# Reading mutations in a minibinder against a nucleotidyl transferase domain protein

The target is a bacterial polymerase nucleotidyl transferase domain-containing protein.

Target sequence: MHPAIQQYQPAIAELCRRYHVRKLEVFGSAARGSDFDPALSDADFLVEFASEGQAPSLHAFFGLRRELEQLIGREVDLAETAALRNPYVRAKIEQSRELVYAA

Starting minibinder: MKLRPIPVRSPYETDFLIYVLENRPDAELIGEKGNTKTYRFKDIQGDEYILKVTFNPKKDIFEAELWLIEYDNQ

Computed backbone of the complex, before any changes:
Amino acid sequence: MHPAIQQYQPAIAELCRRYHVRKLEVFGSAARGSDFDPALSDADFLVEFASEGQAPSLHAFFGLRRELEQLIGREVDLAETAALRNPYVRAKIEQSRELVYAA
Amino acid sequence: MKLRPIPVRSPYETDFLIYVLENRPDAELIGEKGNTKTYRFKDIQGDEYILKVTFNPKKDIFEAELWLIEYDNQ
Repeated sequence: MHPAIQQYQPAIAELCRRYHVRKLEVFGSAARGSDFDPALSDADFLVEFASEGQAPSLHAFFGLRRELEQLIGREVDLAETAALRNPYVRAKIEQSRELVYAA
Repeated sequence: MKLRPIPVRSPYETDFLIYVLENRPDAELIGEKGNTKTYRFKDIQGDEYILKVTFNPKKDIFEAELWLIEYDNQ
């Protein structure tokens, strides 16, 4: 995990508790670190909310994205695990994912 | 009443919005034209949204636009 993300882990944990996140992971360049450009790269997160079998609220999803962006100072892309439809995208995420928070 | 656009920046977020529609039988179809369907629905916190979903046949993907409905008398 690149230090540009890792430095915020305690504050990210606070956000995850507030939004009832069960699990949050980084993926892509933020997880690899080696090809993350601190000036240009977005931060990609994979989220699972505590709500079993129910789609999460849009308020929670986009609220979390907004607060992560404010905290980290860069654009954030969120992916929700149950909503991923493309198997090539899913496989690519699996190659480079790292745990940030677990409830 | 005002519509606040919420940026949909990636295919991941489009997939999420389609997933939400698939799990919200109470979503109201309010418009349909060509490859585009427009929905209105309320989430669990009571916020109301307009979601427009378009199938782009040239790219073989879905595209989404999302707005939050804001009311003035708060």

All structures and binding outcomes here come from computation, not from laboratory measurement.

## 1. Variant Q45M

What happens when Q45M puts methionine in a binder loop?

Prediction: The mutation is computed to be neutral, and the starting design stays. Gln45 hydrogen-bonds to target Ser57 and rests against target His59, whereas methionine only touches Ser57. The hydrogen bond appears dispensable.

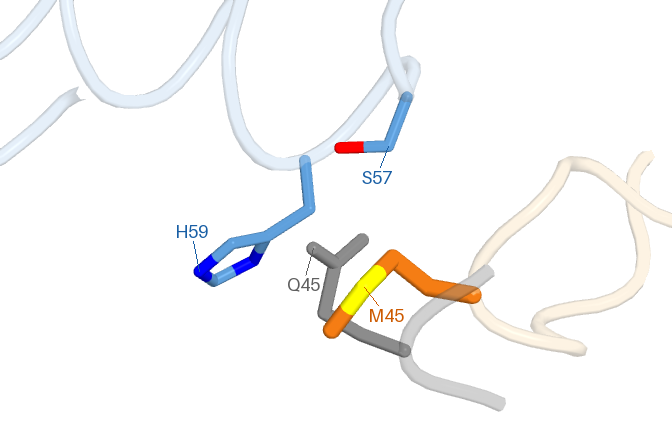
Q45M beside target Ser57 and His59, with the old side chain gray, the new one orange and target residues blue. Dashes in these pictures mark polar contacts in a single prediction; the text goes by what most predictions agree on, which may be fewer bonds.

## 2. Variant I44H

How does I44H, in the same loop, fare?

Prediction: It is computed to make little difference and is not kept. Isoleucine lies against target Ser57, while histidine merely grazes target Gln54 and Ala55, suggesting that little depends on this packing.

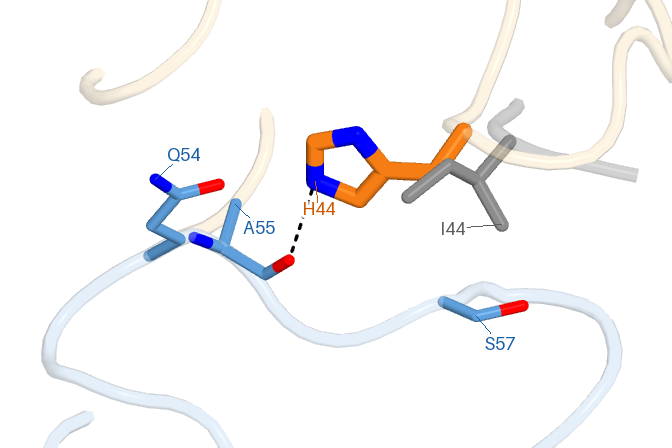
I44H near target Gln54, Ala55 and Ser57.

## 3. Variant L68E

What does L68E, a new charge on the binder's fifth strand, do?

Prediction: This variant is computed to be favorable and becomes the best design so far. Leucine has no lasting contact with the target, but glutamate hydrogen-bonds to target His59. A carboxylate suits a histidine ring, which may explain the gain, although contacts also shift elsewhere.

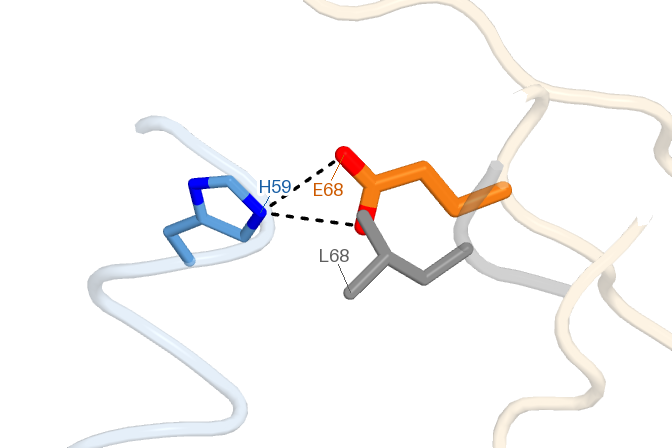
L68E with target His59.

## 4. Variant L17I, L66Y, E68M

What follows from L17I in the binder's helix, together with L66Y and E68M on its fifth strand?

Prediction: The combination is computed to be strongly unfavorable and is dropped. Ile17 keeps target Phe62 but loses target Leu58, while the bulkier Tyr66 still touches both. Met68 gives up the hydrogen bond to target His59. Poorer hydrophobic fit and the lost bond may both contribute, but no single mutation can be blamed.

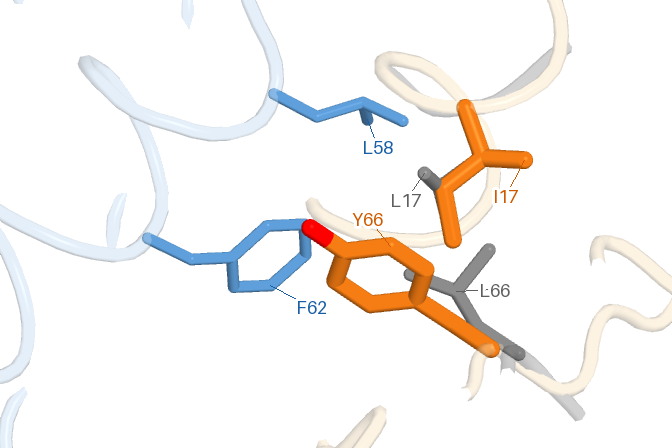
L66Y and L17I beside target Leu58 and Phe62.

## 5. Variant L66V

What if L66V shortens a side chain on the fifth strand?

Prediction: The change is computed to be unfavorable, so leucine stays. Leu66 spans target Leu58 and Phe62, whereas valine reaches only Phe62. In this setting, the shorter side chain probably covers the hydrophobic patch less well.

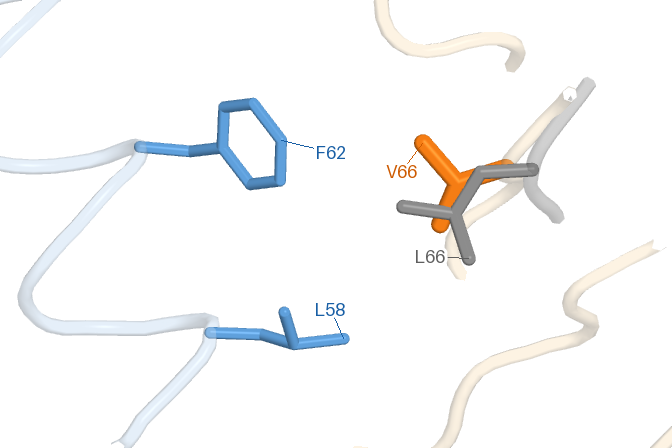
L66V with target Leu58 and Phe62.

## 6. Variant F16I

How does the binder respond to F16I, midway along its helix?

Prediction: Computed to be strongly unfavorable, this variant is set aside. Phe16 nestles among target Pro56, Leu58, Phe61 and Glu80. Isoleucine retains the latter pair but trades Pro56 and Leu58 for target Ala79 and Ala83. The broad aromatic ring seems to fill this site in a way the smaller, branched side chain cannot.

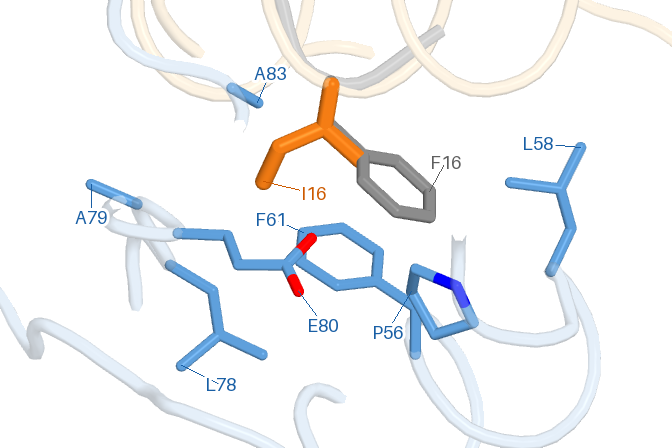
F16I among target Pro56, Leu58, Phe61, Ala79, Glu80 and Ala83.

## 7. Variant D47H, K59R, E68D

What comes of combining the strand mutations D47H and E68D with K59R in a binder loop?

Prediction: Together they are computed to be unfavorable, and none is kept. His47 still touches target His59 but loses aspartate's hydrogen bond, and the shorter Asp68 no longer holds that histidine. Binder position 59 makes no stable contact either way. Weaker engagement of His59 is a plausible cause, though the effects are not separated.

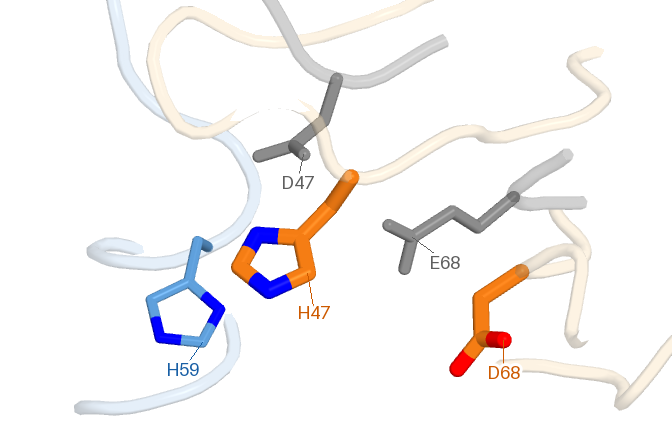
D47H and E68D around target His59.

## 8. Variant D47V

What does D47V do on the binder's fourth strand?

Prediction: Valine is computed to be unfavorable, and aspartate remains. Asp47 both contacts and hydrogen-bonds to target His59, which valine only brushes. A polar partner likely suits this spot better, though binder Tyr19 and Val20 also lose touch with target Ala55.

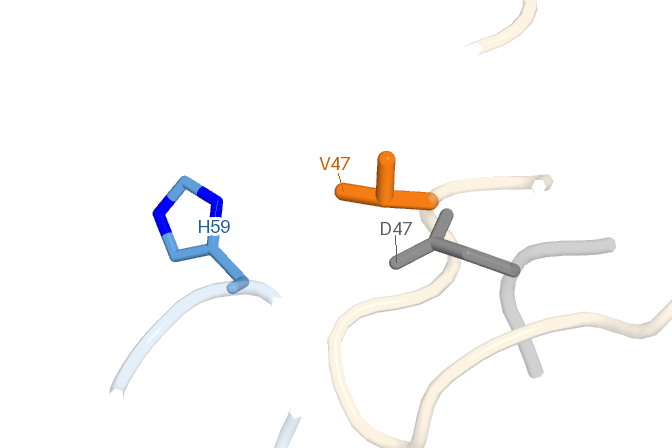
D47V next to target His59.

## 9. Variant D43P

What is the effect of D43P on the binder's third strand?

Prediction: The mutation is computed to be unfavorable and is discarded. Asp43 sits against target Ser57 and hydrogen-bonds to the backbone of target Leu58; proline does neither. Binder Leu17 also loses Leu58, so the cost may reflect both a missing anchor and a shifted pose.

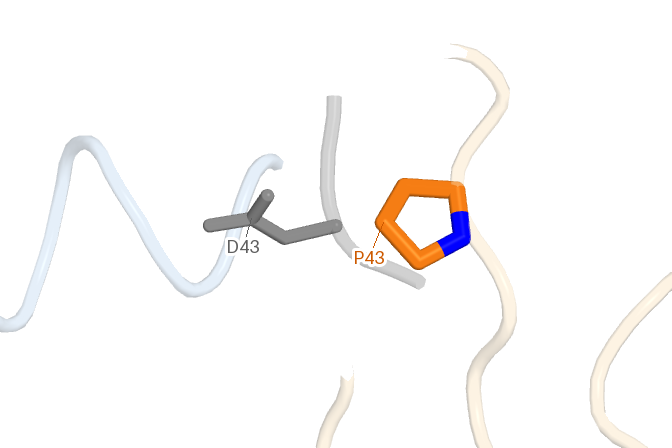
D43P with the old binder overlaid on the new pose and no target residue near enough to draw.

## 10. Variant Y19W

How does Y19W, an aromatic swap in the binder's helix, turn out?

Prediction: Tryptophan is computed to be favorable and joins Glu68 in the best design so far. Tyr19 contacts target Ala55, Ala82 and Ala83. Trp19 keeps these and adds target Gln54, Pro56 and Glu80. Its larger ring system probably bridges the target's loop and nearby helix more fully.

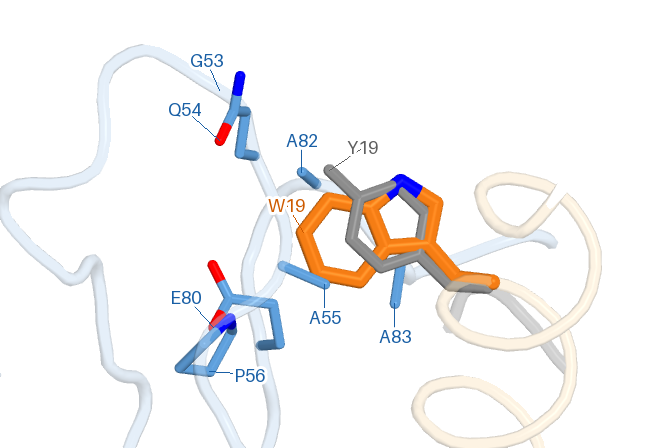
Y19W among target Gln54, Ala55, Pro56, Glu80, Ala82 and Ala83.

## 11. Variant Y49G

What happens with Y49G on the binder's fourth strand?

Prediction: This variant is computed to be strongly unfavorable, so tyrosine stays. Tyr49 leans on target Leu58, and glycine leaves no side chain to do so. That loss alone may not explain so large a penalty; glycine could also destabilize the binder's sheet.

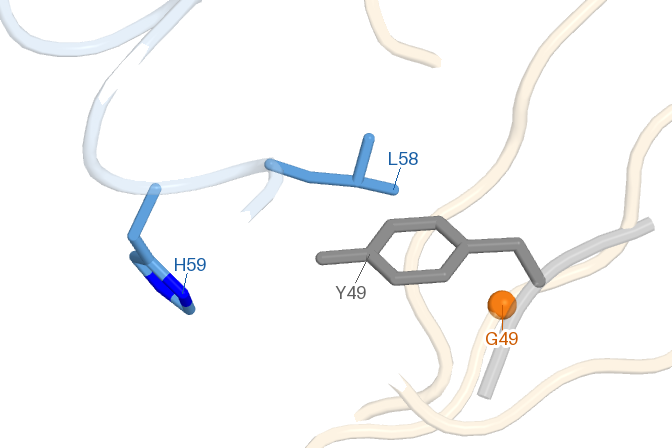
Y49G near target Leu58 and His59.

## 12. Variant P7E, N23Q, L66V

How do P7E in a binder loop, N23Q in the helix and L66V on the fifth strand fare together?

Prediction: The set is computed to be favorable, and all three enter the best design so far. Glu7 keeps proline's backbone hydrogen bond to target Arg65. Where Asn23 has no persistent contact, the longer Gln23 touches target Ala55 and hydrogen-bonds to its backbone. Val66 only skims target Leu58 and loses target Phe62, which binder Glu13 now contacts. Since L66V alone is unfavorable in variant 5, Gln23 is a plausible source of the gain, but no variant isolates it.

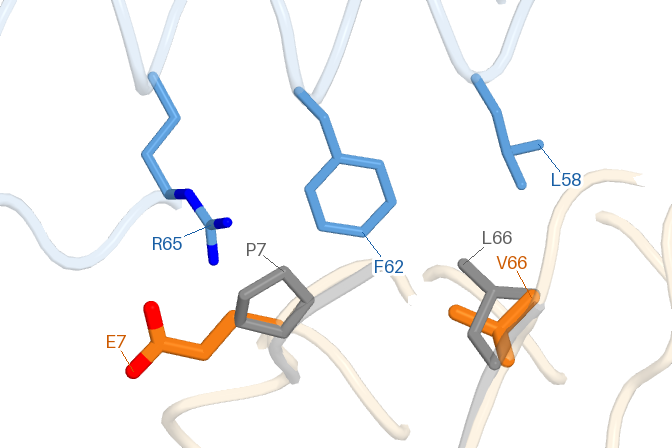
P7E and L66V with target Leu58, Phe62 and Arg65.

## 13. Variant E13Q

What if E13Q swaps an acid for an amide in the binder's helix?

Prediction: The swap is computed to be neutral and is not adopted. Glu13 forms a salt bridge with target Arg65 but lies near the like-charged target Asp77. Glutamine hydrogen-bonds to both, so relief from repulsion may offset the lost attraction.

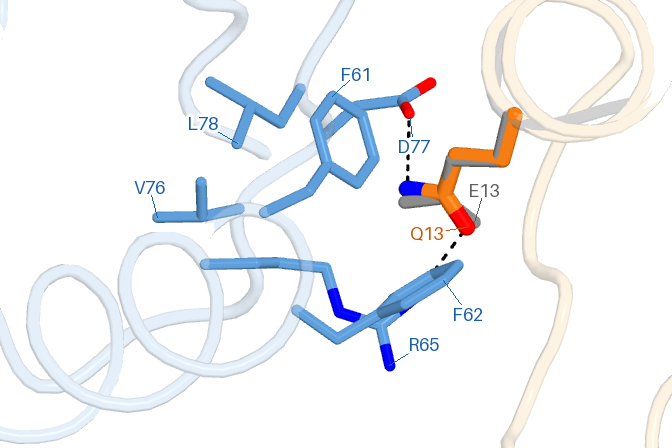
E13Q beside target Phe61, Phe62, Arg65 and Asp77.

## 14. Variant E7M

What does the loop mutation E7M do?

Prediction: It is computed to change little, and glutamate stays. Both residues hydrogen-bond to target Arg65 through their own backbone, which likely explains the indifference to side chain.

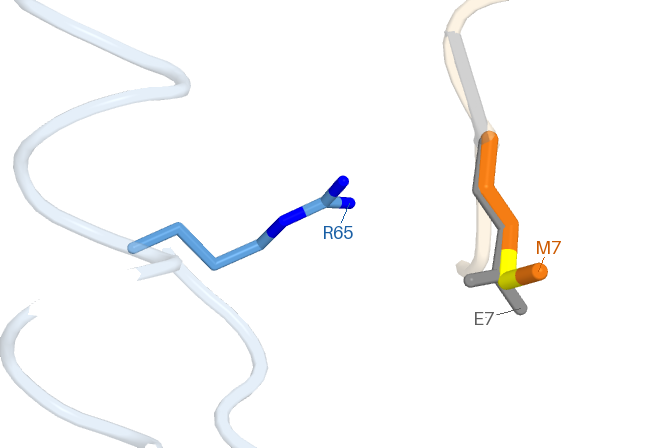
E7M with target Arg65.

## 15. Variant K2R, E22G, E68K

What results from the strand mutations K2R and E68K, plus E22G in the helix?

Prediction: The trio is computed to be neutral and is not carried forward. Binder position 2 has no stable contact either way. Gly22 loses the salt bridge to target Arg85, Lys68 lets go of target His59, and binder Asp47 loses its hydrogen bond to that histidine. Binder Gln23 gains a bond to the backbone of target Gly53. The contacts do not readily explain why these losses cost so little.

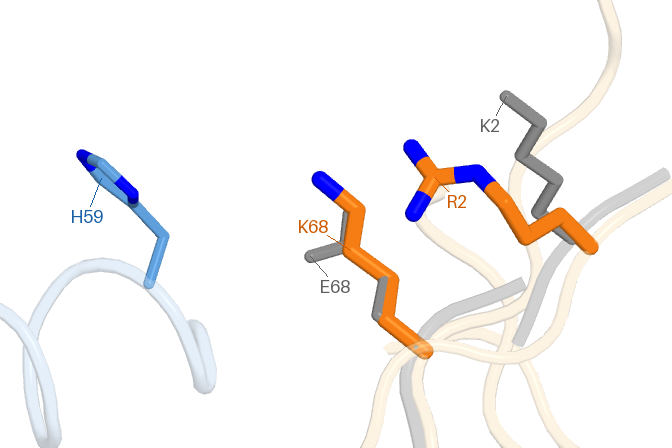
E68K and K2R with target His59.

## 16. Variant R4T

How does R4T on the binder's first strand fare?

Prediction: Threonine is computed to be about equivalent, so arginine remains. Arg4 only grazes target His59, and losing so faint a contact appears unimportant.

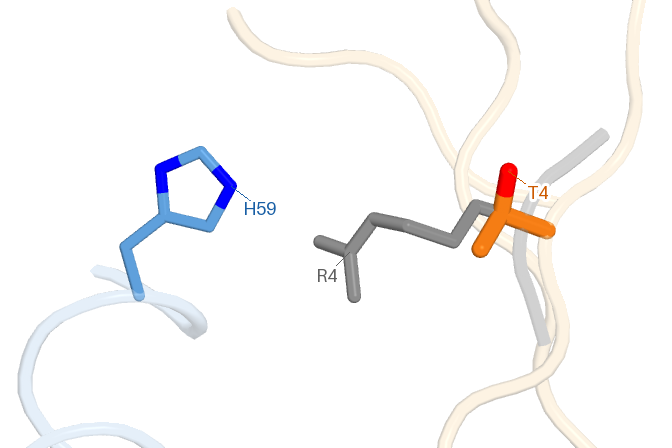
R4T with target His59.

## 17. Variant D15V

What happens when D15V makes a helix position hydrophobic?

Prediction: Computed to be neutral, the mutation is left out. Asp15 touches target Ala83, and valine adds target Leu84. Extra contact does not necessarily improve predicted binding.

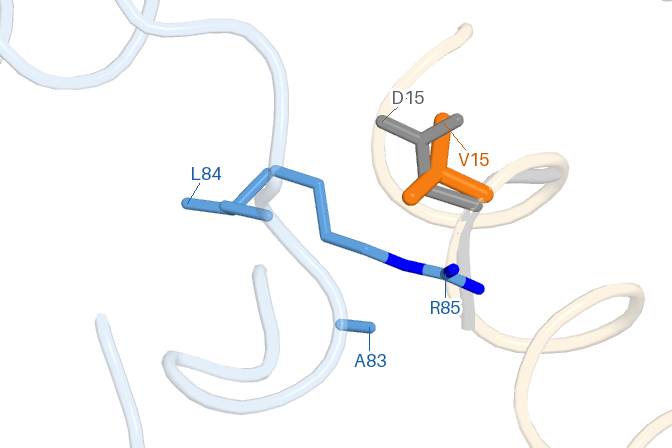
D15V near target Ala83, Leu84 and Arg85.

## 18. Variant E7D

What if E7D shortens an acidic side chain in a binder loop?

Prediction: The variant is computed to be neutral, and Glu7 is retained. The backbone hydrogen bond to target Arg65 persists, again suggesting that the main chain does the work.

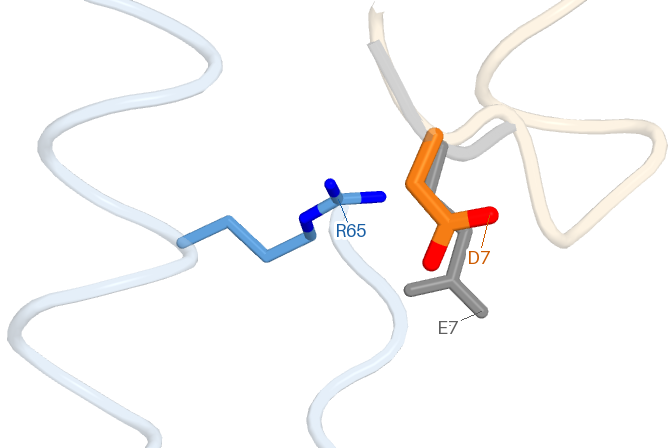
E7D beside target Arg65.

## What this target wants from a binder

The best design overall is variant 12, which carries P7E, Y19W, N23Q, L66V and L68E. It is computed to be far more favorable than the start, and its interface is predicted with confidence.

Final sequence: MKLRPIEVRSPYETDFLIWVLEQRPDAELIGEKGNTKTYRFKDIQGDEYILKVTFNPKKDIFEAEVWEIEYDNQ

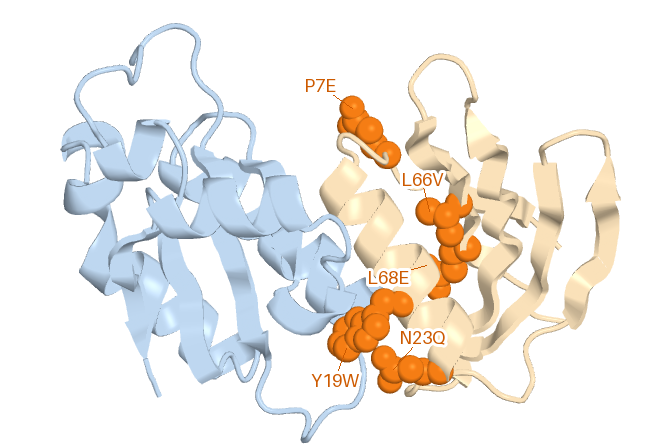
The final complex, with the target pale blue, the binder pale orange and side chains that differ from the start as orange spheres.

The predictions favor hydrophobic cover over target Leu58, Phe61 and Phe62, with aromatic binder residues at 16 and 49, accompanied by Leu17. They also favor tryptophan at binder position 19, spanning from target Ala55 to Ala83. Glutamine at 23 reaches the target's backbone, though its support comes only from a combined variant.

Among the binder's polar residues, the predictions favor Asp43 near the backbone of target Leu58, and Asp47 and Glu68 beside target His59, although one combination loses the bonds to that histidine without net cost. Binder positions 4, 7, 13, 15, 44 and 45 tolerate the mutations tried.

The changes to avoid are shrinking the aromatics at 16 or 49, proline at 43 and valine at 47. Valine at 66 needs care: it is computed to be unfavorable alone, yet belongs to a favorable combination.